# Minibinder mutants against a Lutibacter NifX-family protein

The target is a predicted Fe-Mo cluster-binding protein of the NifX family from Lutibacter, or possibly one domain of it.

Target sequence: MELIVAITAQNRKEVFDHAGKCRNFLIYQLKDNKLVSKNLLELKKEETLHEFFHADQNVEEVKNPLLGVNILLTGGIGSGAIQKLGKFGVAAHIIEEKDPDLAIEKLLNGTLAAKKPAEHAESAGCNCSCGGGHHHH

Starting binder: QNPFESILEFIEDAEKKKNLSMLQLLEDYAEAQYYKEREKIRRYYKGKKAKEKLKELEKEYEKYKKYIESIIERLSQ

Structure prediction before any mutation:
Amino acid sequence: MELIVAITAQNRKEVFDHAGKCRNFLIYQLKDNKLVSKNLLELKKEETLHEFFHADQNVEEVKNPLLGVNILLTGGIGSGAIQKLGKFGVAAHIIEEKDPDLAIEKLLNGTLAAKKPAEHAESAGCNCSCGGGHHHH
Amino acid sequence: QNPFESILEFIEDAEKKKNLSMLQLLEDYAEAQYYKEREKIRRYYKGKKAKEKLKELEKEYEKYKKYIESIIERLSQ
Repeated sequence: MELIVAITAQNRKEVFDHAGKCRNFLIYQLKDNKLVSKNLLELKKEETLHEFFHADQNVEEVKNPLLGVNILLTGGIGSGAIQKLGKFGVAAHIIEEKDPDLAIEKLLNGTLAAKKPAEHAESAGCNCSCGGGHHHH
Repeated sequence: QNPFESILEFIEDAEKKKNLSMLQLLEDYAEAQYYKEREKIRRYYKGKKAKEKLKELEKEYEKYKKYIESIIERLSQ
């Protein structure tokens, strides 16, 4: 059983922070919890996530080579793009690691820090310590 | 075919390694597969048959979602 992981890497070396505009992706095949292969995918301009989802077209009938991956790791992506990718079976995550190869190694060994959702608000008090009058500056 | 069974080996290995990052990605993957399969059902089936398939899909997704979340909760203590 395998997972196909794409990482946004516009300069082909570093994790890119704008998934919607990205044309270059490093494609990692994970099998038996090991890295098997690494390849470059270069999208055409009309195949970038921004252009593909904003085109006046039926996206279900148009092939896009990025939509064949299982997981997308990136330095940044909007919530709308995450939702649209989800309908194609692609799970997108924001990461802080800037080295794509190291991000994959950290993912496989359990040390990759993923960007946390803001769900912790109910389990943590605010930084206000007295009377709740503190303002976050 | 069951898209959620395909990740069982990754879930089990992630639990063994205490790999919270992989478990969180696998939870997001399962959710993405759920939405993808919902769209397929809505496109290709109508009426009562679609409703039955959607209910079965939701039961399978909830089973795997709860399984992954229980592991995450245990490992996050």

All structures and outcomes here are computed predictions, and none has been checked by experiment.

Mutant 1. S21A+L26E is predicted to be very harmful relative to the starting design, which remains the incumbent. In binder helix 2, S21 hydrogen-bonds to the backbone of target L112; alanine rests against target G110 and L112 but cannot make that bond. Binder L26 grazes target L3, whereas glutamate finds no stable partner. Either the lost bond or a charge near a hydrophobic residue could be responsible.

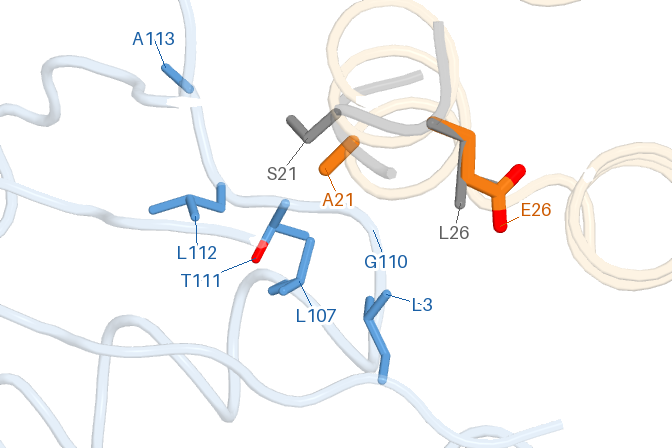
S21A+L26E near target L3, G110 and L112, with old side chains in gray, new ones in orange and target residues in blue. Dashes in these pictures mark polar contacts in a single prediction; the text follows the consensus of the predictions, so the two can differ.

Mutant 2. Y44N is predicted to be harmless, but brings no gain and is not kept. Neither side chain at this helix 2 position has a lasting contact with the target, which probably explains the tolerance.

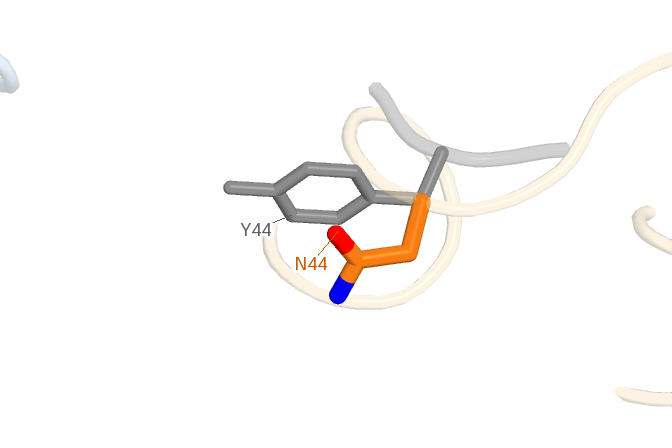
Y44N, with no target residue close enough to draw.

Mutant 3. K17R is predicted to be helpful, and this mutant becomes the incumbent. The lysine in binder helix 1 only brushes target N33 and L108, while arginine settles against N33, which binder D13 releases. Elsewhere, binder S21 gains a hydrogen bond to the backbone of target G110, binder Y29 gains one to target N70, and binder M22 reaches target L3. The benefit may come from these adjustments as well as from arginine's broader tip.

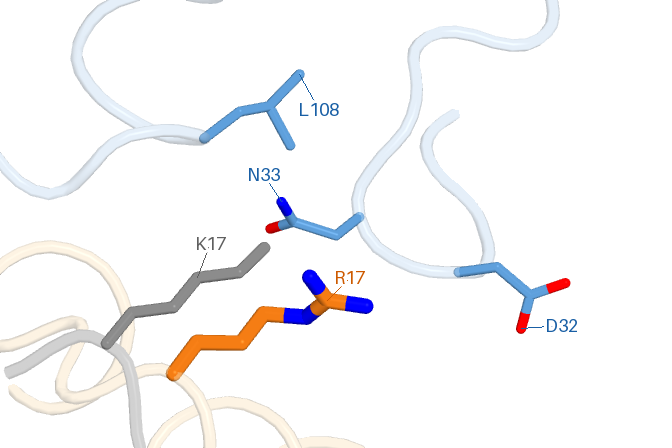
K17R with target D32, N33 and L108.

Mutant 4. For S21L, the prediction is strongly harmful. The incumbent's serine hydrogen-bonds to the target backbone at G110, T111 and L112. Leucine instead lies against target L107, L112 and A114, and the binder shifts, losing the hydrogen bonds from its N19 to target L108 and from its Y29 to target N70. Leucine seems too bulky to sit beside this loop in the original orientation.

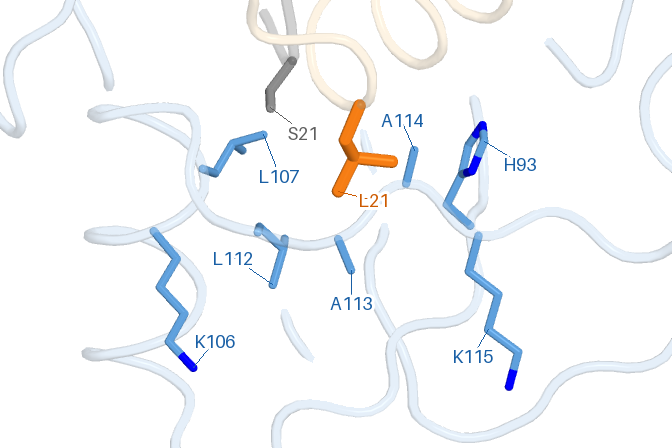
S21L with target L107, L112 and A114.

Mutant 5. S21P+Y29N is predicted to be helpful, and both mutations join K17R in the incumbent. Proline gives up the serine's hydrogen bonds but stays against target G110 and L112, so those bonds appear dispensable here. Further along helix 2, tyrosine bonds to target N70, whereas the shorter asparagine bonds to the backbone of both target N70 and G89. Binder L26 also closes on target L3. Neither mutation is tested alone, so the credit belongs to the pair.

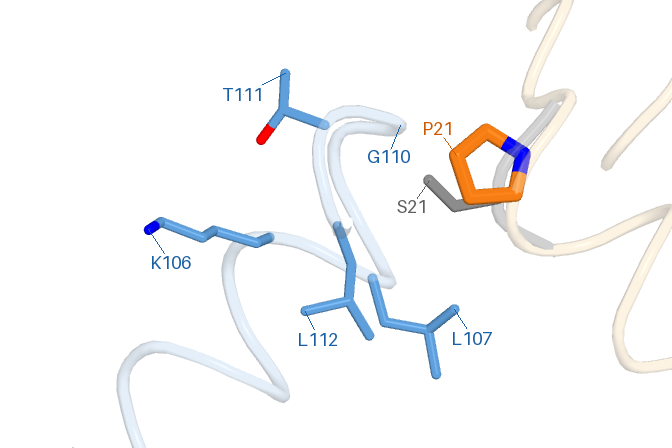
S21P with target G110, T111 and L112.

Mutant 6. L25E+R43H comes out as very harmful in the prediction. Binder L25 lies on target I71, H93 and L107; glutamate adds a hydrogen bond to H93 but loses L107. Later in helix 2, R43 forms a salt bridge with target E60, which histidine hardly reaches. Salt bridges from binder D28 and E31 to target K116 also disappear. A charge in a largely hydrophobic patch and the lost ion pairs are both plausible costs.

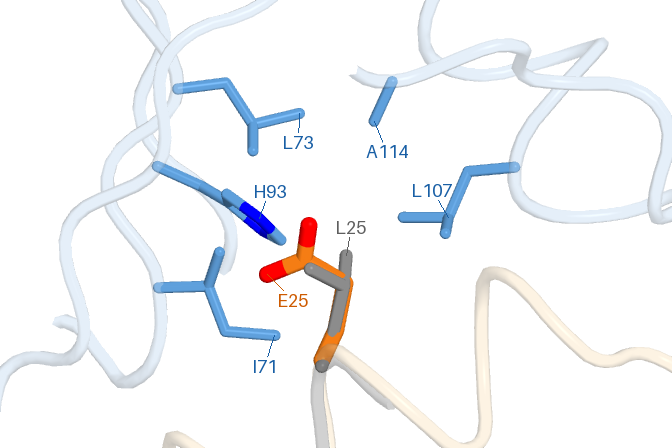
L25E with target I71, H93 and L107.

Mutant 7. P21L is predicted to be highly harmful. Proline's fit against target G110 and L112 gives way to leucine contacts with target L107, L112 and A114. The binder moves again, and its D28 loses both its packing against target H93 and its salt bridge to target K116. Together with mutant 4, this suggests that position 21 needs a compact residue.

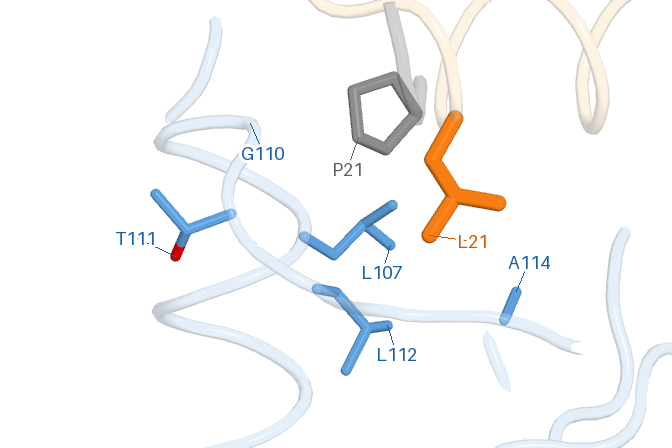
P21L with target L107, G110, L112 and A114.

Mutant 8. With L25P, the predicted effect is very harmful. Proline keeps the contacts with target I71 and H93 but not L107, and the binder's salt bridges to target K116 are lost. Besides being shorter than leucine, proline lacks a backbone NH and may disturb helix 2 here more than at position 21, near the start of the helix.

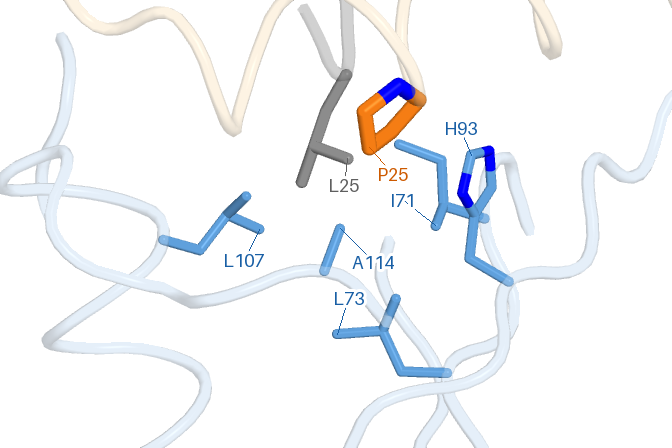
L25P with target I71, H93 and L107.

Mutant 9. E9W is predicted to be harmful. In binder helix 1, E9 sits near the like charge of target D32. Tryptophan removes that pairing and leans on D32, while binder F10 picks up target L30. These contacts do not explain the decline.

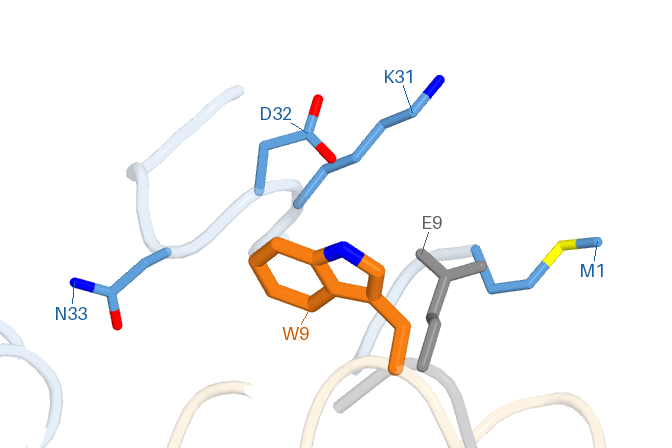
E9W with target K31, D32 and N33.

Mutant 10. D13Q is predicted to be harmless, leaving the incumbent in place. The aspartate in binder helix 1 only skims target N33, whereas glutamine hydrogen-bonds to target D32 and the backbone of N33. The new bonds bring no clear gain, perhaps because they merely replace bonds to water.

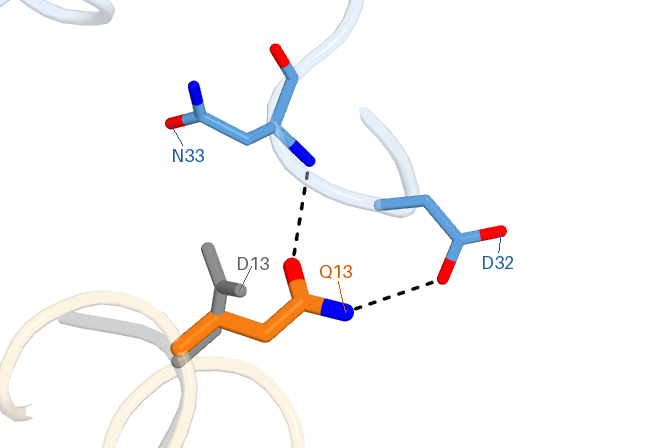
D13Q with target D32 and N33.

Mutant 11. The prediction for M22G is very harmful. Methionine, early in binder helix 2, spans target L3 and L107, and glycine retains only a faint contact with L107. Among other losses, binder N19 no longer bonds to the backbone of target L108. Missing hydrophobic packing is the likely cause, and glycine may also loosen the helix.

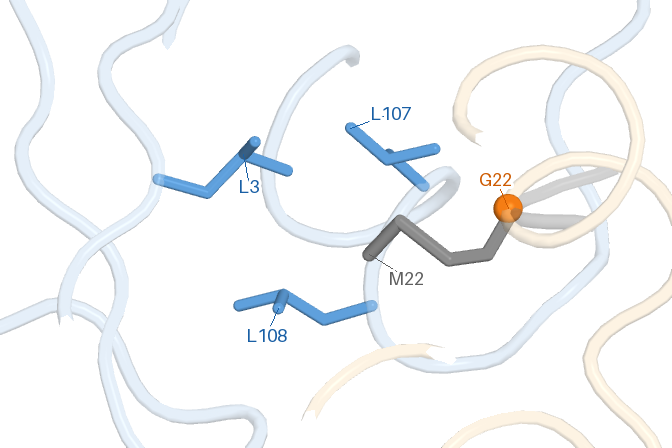
M22G with target L3, L107 and L108.

Mutant 12. L25A+N29Y is predicted to be harmful. Alanine scarcely reaches target I71 and H93 and loses L107. The restored tyrosine still rests on target N70 but lacks asparagine's bonds to the target backbone at N70 and G89. The salt bridges to target K116 go too. Either mutation could account for the decline.

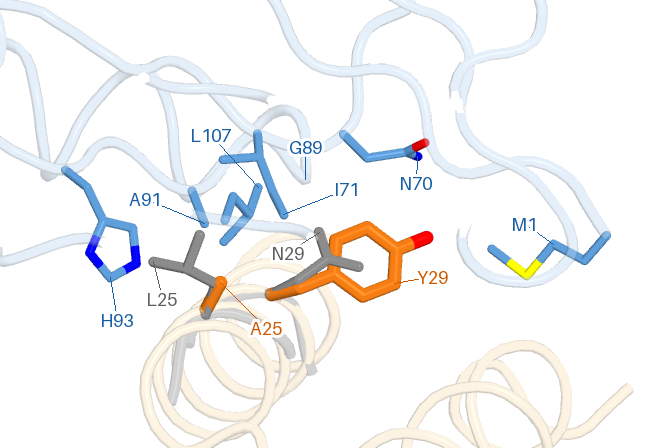
L25A+N29Y with target N70, I71, G89, H93 and L107.

Mutant 13. Q33L is predicted to be helpful and is carried into the incumbent. The glutamine in binder helix 2 hydrogen-bonds to the backbone of target G89, which leucine only grazes, so the local contacts do not explain the gain. A new salt bridge from binder E9 to target K31 may contribute, as may leucine's preference for helices.

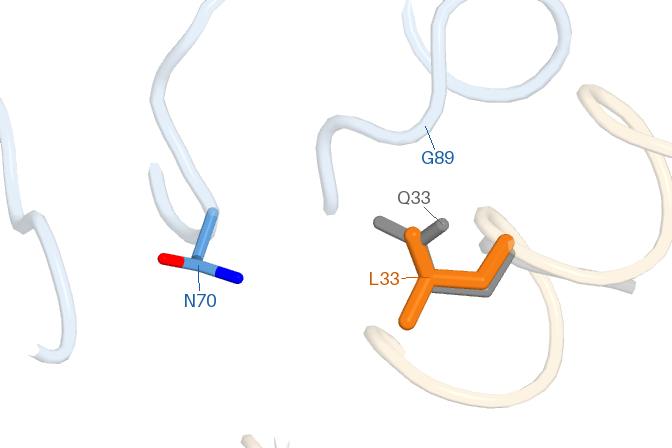
Q33L with target N70 and G89.

Mutant 14. L25W has a strongly harmful predicted effect. Tryptophan keeps leucine's contacts with target I71, H93 and L107 and adds L73, L112 and A114, while binder E9 loses its salt bridge to target K31. Touching more residues need not mean fitting better: the large ring may keep the rest of the binder from seating well.

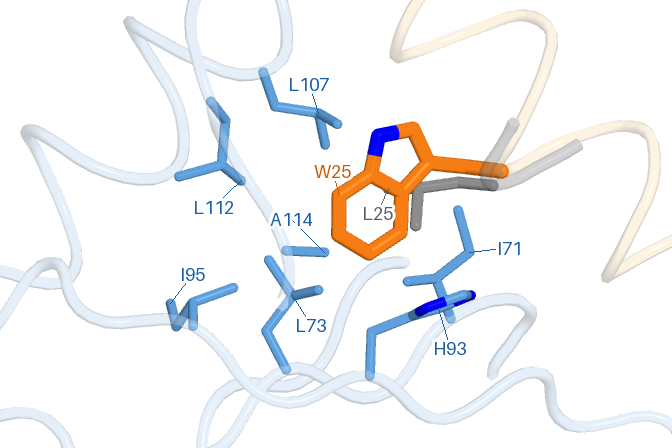
L25W with target I71, L73, H93, L107, L112 and A114.

Mutant 15. Y67R is predicted to be harmless, and the incumbent stands. Neither tyrosine nor arginine at this position in binder helix 3 engages the target consistently, so the added charge probably has little to act on.

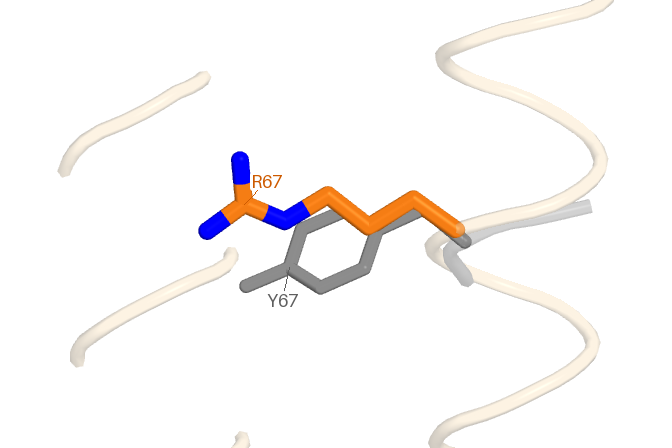
Y67R, with no target residue near enough to show.

Mutant 16. K46S+E58K is harmless in the prediction and is not adopted. Position 46 is in a binder loop and position 58 is in helix 3, and neither holds a target contact before or after mutation.

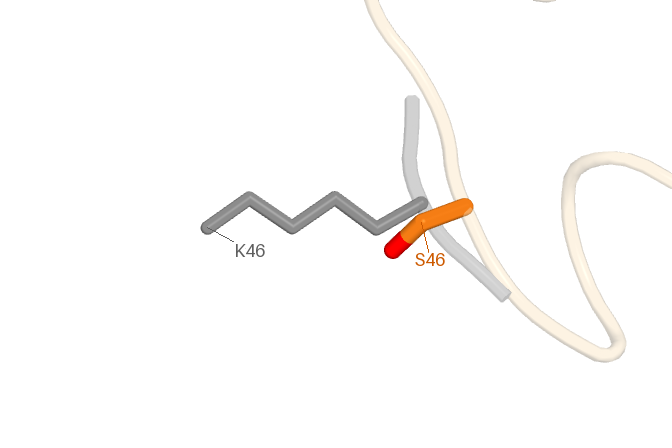
K46S, with no target residue within drawing range.

The best design is mutant 13, which carries K17R+S21P+Y29N+Q33L. It is predicted to be far better than the start, and its interface is modelled with confidence.

Final binder: QNPFESILEFIEDAEKRKNLPMLQLLEDNAEALYYKEREKIRRYYKGKKAKEKLKELEKEYEKYKKYIESIIERLSQ

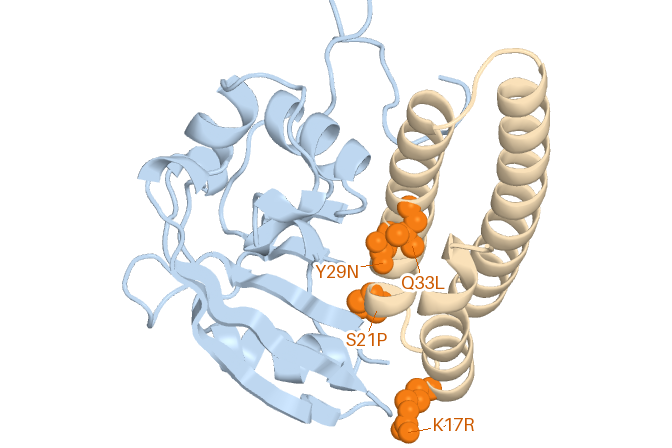
The final complex, with the target in pale blue, the binder in pale orange and side chains that differ from the start as orange spheres.

The predictions favor a binder whose helix 2 lays medium-sized hydrophobic side chains, M22, L25 and L26, across target L3, I71, H93 and L107. Leucine suits position 25 best of the residues tried, and position 21 favors a compact residue, such as proline or serine, against target G110 and L112. Binder F10 extends the packing to target E2 and L3, while binder A32 and K36 cover the region around target G89.

Around this core, the favored design places polar side chains. Binder N19 bonds to the target backbone at L107 and L108, and binder N29 does so at N70 and G89. Binder D28 bonds to target H93, binder E9 pairs with target K31, and binder R17 rests on target N33. At position 33, leucine is preferred despite the loss of a hydrogen bond.

The predictions argue against leucine at binder position 21, glycine at 22, proline or tryptophan at 25, and tryptophan at 9. Glutamate at 25 or 26, alanine at 25 and histidine at 43 are also suspect, though each appears only in a double mutant. The mutations tried at 44, 46, 58 and 67, away from the interface, make little predicted difference.